User: An exposed tyrosine beside a run of aspartates marks this site on a ricin B lectin domain-containing protein from Cutaneotrichosporon.

The target is: MRYIALAALFALAKAIPTPQDGVAPGEPAPSGEPVPLPTPLPTVALHPNGNAGKCIDVSGGNIAPGTVVQIYDCNGTAAQKFSLARGDGKVFVTGTNYCLQADGNWNGARVRIQRCDKSLRQNWYYTDDDRIAVTGQGLCLDLTDGSDQNGNGLQVWQCGDGNTNQVWTTNVLFA

The starting minibinder is: QEEELSEEELEAQEKQWRAQFKRDLEQIWGNPEEKFSKEEREEMFQKFKARKLKQLRKARKAAKKAQ

Co-folded model of the target and the binder:
Amino acid sequence: MRYIALAALFALAKAIPTPQDGVAPGEPAPSGEPVPLPTPLPTVALHPNGNAGKCIDVSGGNIAPGTVVQIYDCNGTAAQKFSLARGDGKVFVTGTNYCLQADGNWNGARVRIQRCDKSLRQNWYYTDDDRIAVTGQGLCLDLTDGSDQNGNGLQVWQCGDGNTNQVWTTNVLFA
Amino acid sequence: QEEELSEEELEAQEKQWRAQFKRDLEQIWGNPEEKFSKEEREEMFQKFKARKLKQLRKARKAAKKAQ
């Protein structure tokens, strides 16, 4: 059953300018069909390598700059709710102005939340084969040491063909 | 009874998957031709395709069972 994700995308209105502000002053509206507004991003849980019992988690539920992102048992809290879609974009903590950011562009750099800004280390690409890459850097969101133990922090690591530690599946929580 | 795609459906699907794979690879690496030979990229595509075929067969099987 396909679910229509109407409300999941409203969380991004706080963090991302929308195209409704793009109409130049004094320009007449086109006489044709109106341009549809961008669809808001769905709210998802993110699961390591298809393990639906484990979730990406903001450590301690502490929605603050620099808080580590980890694996934890899925518990339905705000610490485990993210807004993203396939393709190019940011990974938002749903309903907040906090985004996933890699600490750097090297193997083993930690992943934290930071205030959403223009840093290229907050620019991710969610591939059709379920990898979340820092765009253009050859680095993927990576399950450190392949461990799904609670409290295990996340990193970026060189994207590896077939590396199941870099596979992140989504479960849509609500629109 | 077999849950196979027709030859025509498979051709159309592979064209879409090749385009998507090329976009994904470019977005991950910037310039994948500098990193990987043509043979390496084709091998990577065949793994991607195998995964997509498995997902598609599972989805078609689930859809048929729901009817």

How do they meet?

Model: The binder's first helix lies across the target's Tyr125, Thr127 and Gly136 to Gly138, while its second faces target Asp128, Asp129 and Asp161. All structures and outcomes here are model predictions, plausible but untested by experiment.

User: Binder Lys47, in the second helix, forms a salt bridge with target Asp161. Would K47F tighten or loosen the grip?

Model: Tighten it greatly, by prediction, so this design becomes the parent sequence. Phe47 rests against target Asp161 and Gly162, and binder Phe48 and Arg51 gain contacts with the aspartate run. A flat ring probably covers this glycine-bearing loop well enough to outweigh the lost charge pair.

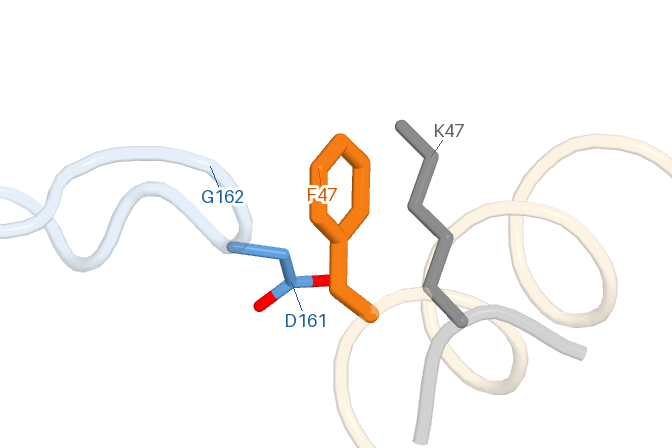
K47F beside target Asp161 and Gly162, with the old side chain gray, the new one orange and target residues blue. Throughout, dashed lines are the polar contacts of just the one model drawn; the text follows the consensus of the predictions, so the two can differ.

User: Gly30, in the binder's loop, only grazes target Gly136. Is G30K an improvement?

Model: No, it's predicted to be a large step backward, with no reliable docked arrangement. The turn may need backbone angles that glycine adopts easily.

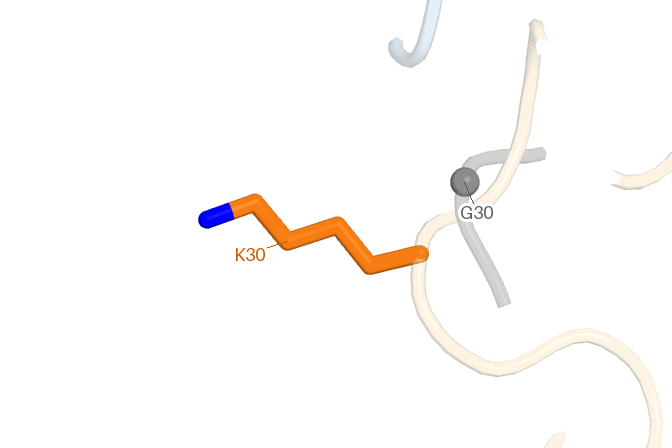
G30K laid onto the parent's pose, with no target residue close enough to draw.

User: Binder Phe48 lies against target Asp128 and Asp129. Can I order F48Y without worrying about losing binding?

Model: No, predicted binding drops sharply, and the binder finds no convincing position. The added hydroxyl may lack room or a partner.

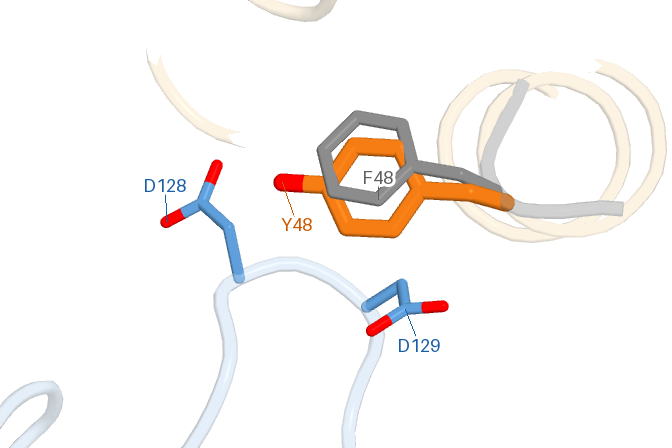
F48Y laid onto the parent's pose, near target Asp128 and Asp129.

User: Would F48V, replacing that same ring with a small branched group, tighten or loosen the grip?

Model: Loosen it badly, the model suggests, again leaving the placement uncertain. Valine probably underfills the space, so both results point to a close fit for phenylalanine.

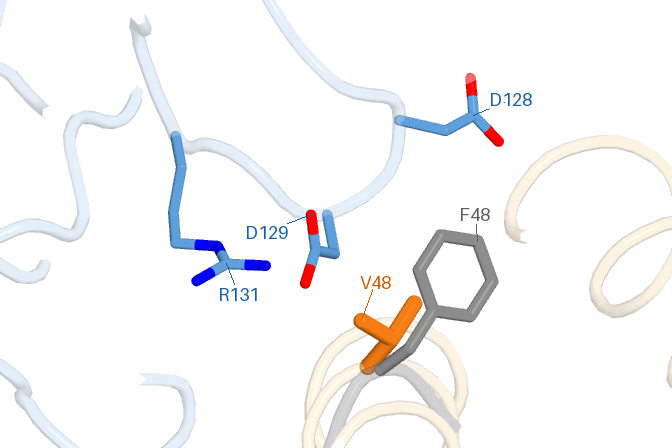
F48V laid onto the parent's pose, near target Asp128, Asp129 and Arg131.

User: Binder Phe47 covers target Asp161 and Gly162. Does F47Y improve on the parent sequence?

Model: No, it's a major computed setback, with no trustworthy complex. The ring's tip may sit where a hydroxyl is unwelcome, a constraint that flexible lysine could have escaped.

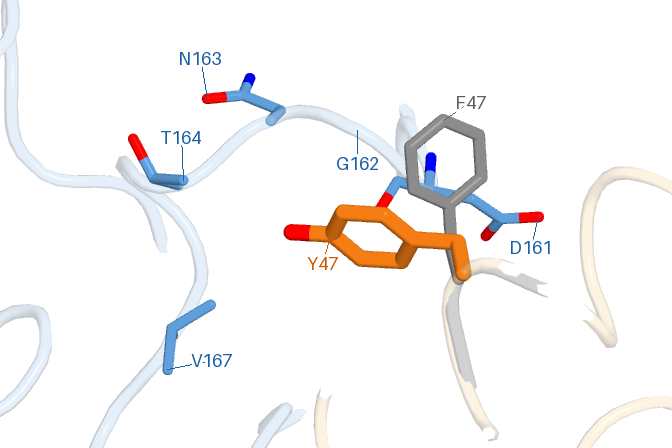
F47Y laid onto the parent's pose, near target Asp161, Gly162, Asn163, Thr164 and Val167.

User: Binder Gln55 hydrogen-bonds to target Asp130 and the backbone of Asp128. Is Q55E safe to order?

Model: No, binding is expected to fall steeply, and no clear pose emerges. Glutamate removes a hydrogen-bond donor and likely repels the aspartates.

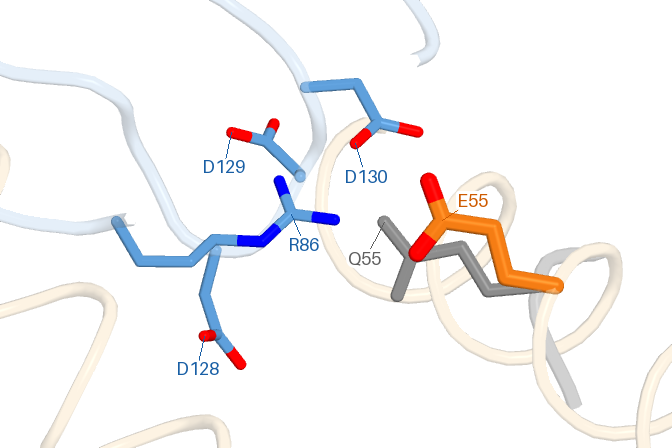
Q55E laid onto the parent's pose, near target Arg86, Asp128, Asp129 and Asp130.

User: Arg23, in the binder's first helix, just brushes target Tyr125. Would R23K tighten or loosen the hold?

Model: Loosen it considerably in the model, which cannot place the binder with confidence. So light a contact doesn't explain this.

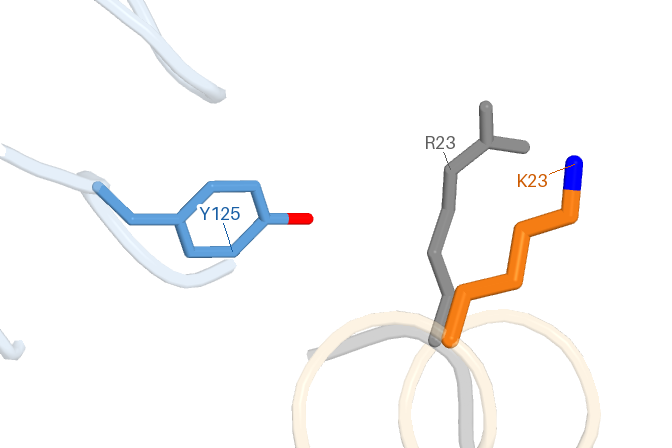
R23K laid onto the parent's pose, near target Tyr125.

User: Met44, in the binder's second helix, leans on target Asp161. Is M44K an improvement?

Model: Yes, a predicted improvement, and it joins K47F in the parent sequence. Lys44 keeps the contact and adds a salt bridge, probably restoring the charge partner Asp161 lost earlier. Binder Arg51 also switches its salt bridge from target Asp129 to Asp130, and binder Trp29 leaves target Cys159.

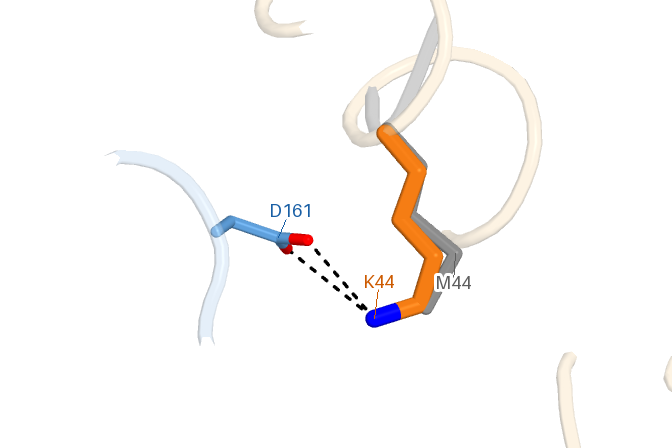
M44K beside target Asp161, with the old binder laid onto the new pose.

User: Binder Lys52 lies against target Asp128 and forms a salt bridge with it. Can I order K52S without risking binding?

Model: No, modelled binding drops heavily. Ser52 makes no lasting contact, presumably being too short. Binder Arg51 swings back to target Asp129, near the like charge of target Arg131.

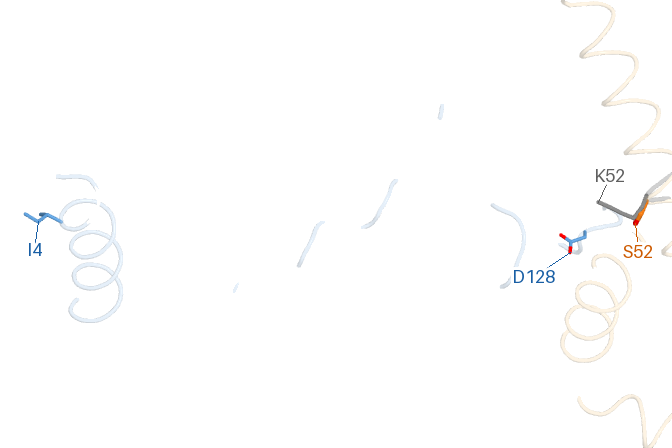
K52S with target Ile4 and Asp128.

User: Would K52R, at that same contact with Asp128, tighten or loosen the grip?

Model: Neither, by prediction, so Lys52 stays. The binder shifts, and Arg52 rests on target Asp128 and Asp129 without a salt bridge. A long, positive side chain may matter more than that particular bond.

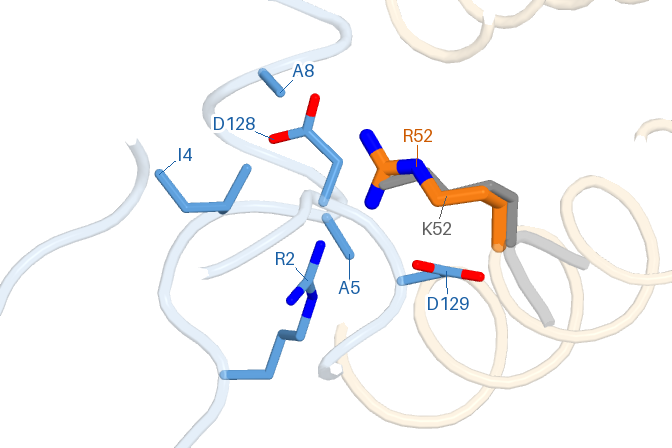
K52R with target Asp128 and Asp129, plus Arg2, Ile4, Ala5 and Ala8.

User: Binder Asp24 touches target Tyr125 and Thr127, hydrogen-bonding to Tyr125 and the Asp128 backbone, but sits near negatively charged Asp129. Is D24M an improvement?

Model: No, it's predicted to be much worse. Met24 touches target Thr127 and Asp129 but makes neither hydrogen bond, and binder Gln20 and Lys52 lose interactions with Asp128. Those hydrogen bonds seem to outweigh the repulsion.

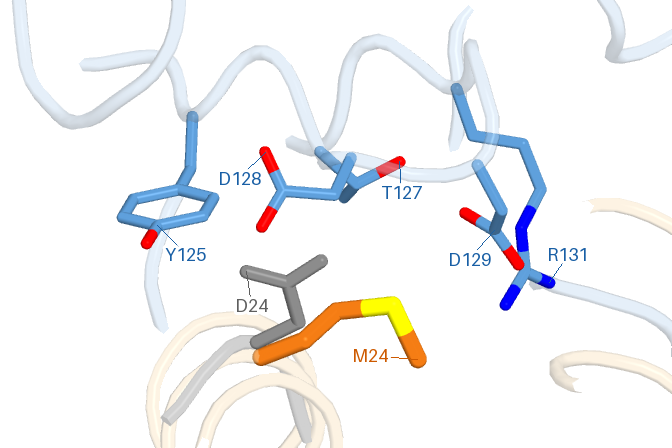
D24M with target Tyr125, Thr127, Asp128, Asp129 and Arg131.

User: Can I safely order D24G, removing that hydrogen-bonding side chain altogether?

Model: No, binding is expected to drop, though less than with methionine. Gly24 scarcely reaches target Tyr125, and binder Lys52 again loses its salt bridge. The missing hydrogen bonds probably hurt both designs, with methionine's bulk perhaps costing extra.

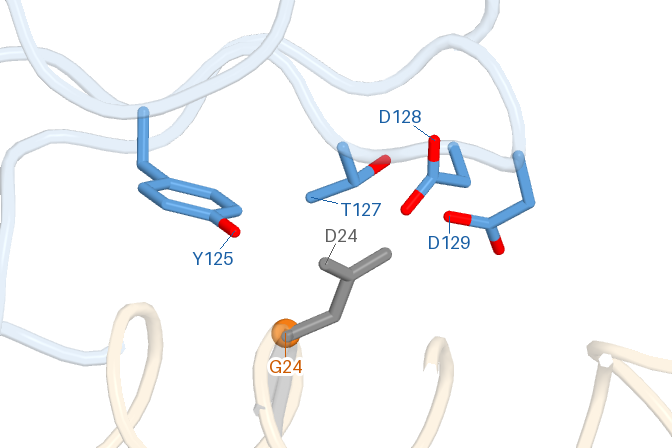
D24G with target Tyr125, Thr127, Asp128 and Asp129.

User: Binder Gln27 rests on target Tyr125 and shares a backbone hydrogen bond with Gly136. Would Q27K tighten or loosen things?

Model: Neither, the model indicates, and the mutation isn't kept. Lys27 preserves both contacts and adds a salt bridge to target Asp88. That pair may be too exposed to water to contribute much.

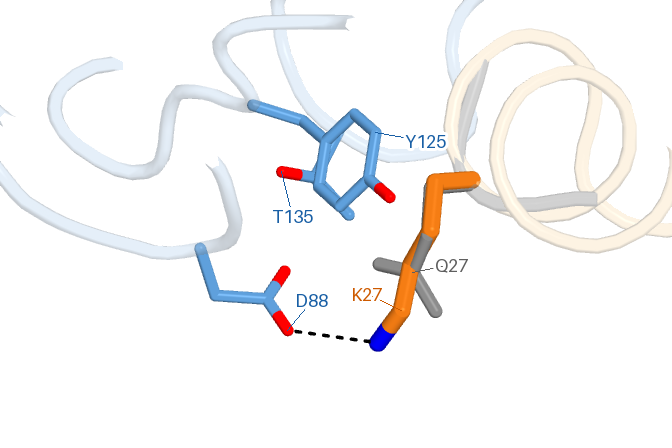
Q27K with target Asp88, Tyr125 and Thr135.

User: Gln13, in the binder's first helix, has no persistent target contact. Does Q13F beat the parent sequence?

Model: No, it's predicted to be on par, so Gln13 stays. Phe13 doesn't engage the target either. Binder Lys52 loses its salt bridge at no evident cost, again suggesting that bond is dispensable.

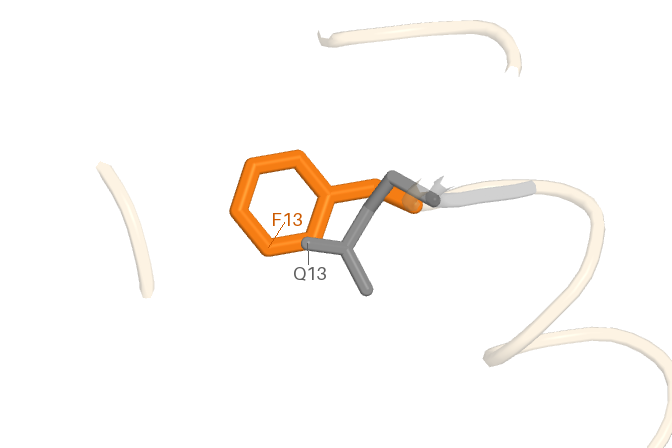
Q13F, with no target residue close enough to draw.

User: Binder Arg51 lies on target Asp129 and forms a salt bridge with Asp130. Can I order R51E without worry?

Model: No, computed binding falls sharply, with no dependable pose. Reversing the charge likely turns attraction to these aspartates into repulsion.

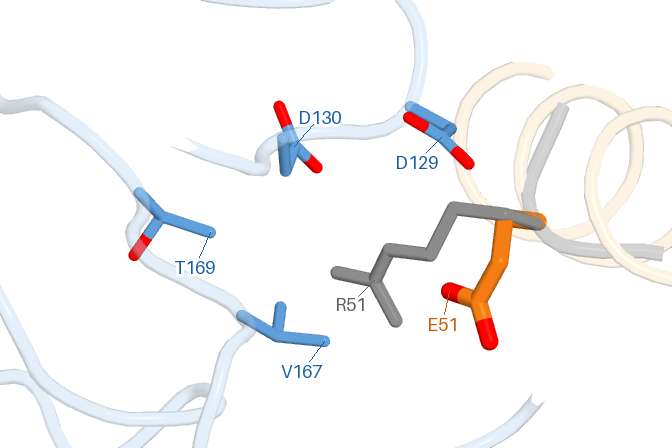
R51E laid onto the parent's pose, near target Asp129, Asp130, Val167 and Thr169.

User: Glu9, early in the binder's first helix, stays clear of the target. Would E9R tighten or loosen the grip?

Model: Neither, by prediction, and it isn't carried forward. Arg9 also stays clear, though binder Trp29 regains target Cys159. Positive charge seems to do little away from the site.

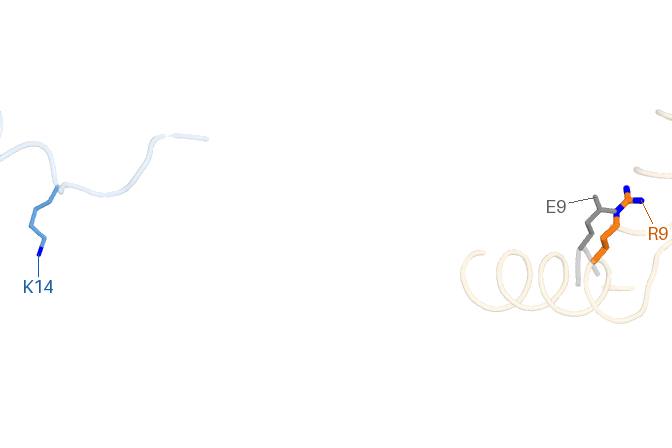
E9R with target Lys14.

User: Which design comes out best overall?

Model: The one combining K47F and M44K, which has a confidently modelled interface and is predicted to bind far better than the start.

Its sequence is: QEEELSEEELEAQEKQWRAQFKRDLEQIWGNPEEKFSKEEREEKFQFFKARKLKQLRKARKAAKKAQ

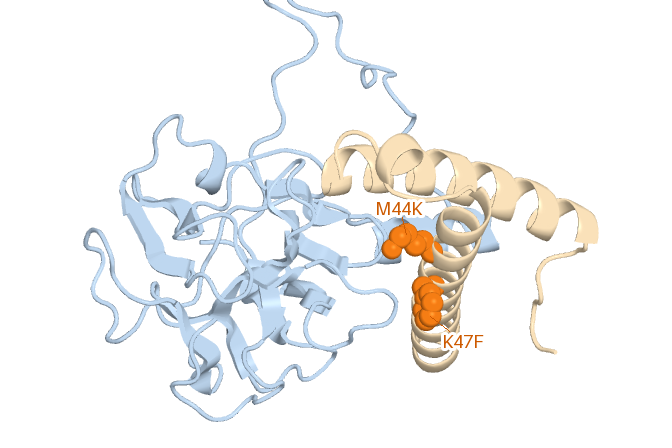
The final complex, with the target pale blue, the binder pale orange and the changed side chains as orange spheres.

User: What does this target want from a binder?

Model: The predictions favor phenylalanine at binder positions 47 and 48, lying against the target's acidic loops, with polar partners around them. These are lysine at 44 for Asp161, arginine at 51 and glutamine at 55 for Asp130, and lysine or arginine at 52 for Asp128.

In the binder's first helix, they favor Asp24 for its hydrogen bonds, glutamine or lysine at 27, and keeping Arg23, along with Gly30 in the loop. Binder Ile28 and Trp29 cover the patch around target Gly138, though neither is varied here.

They argue against new negative charge facing the aspartates, hydroxyls on either phenylalanine, and small side chains at 24, 48 or 52.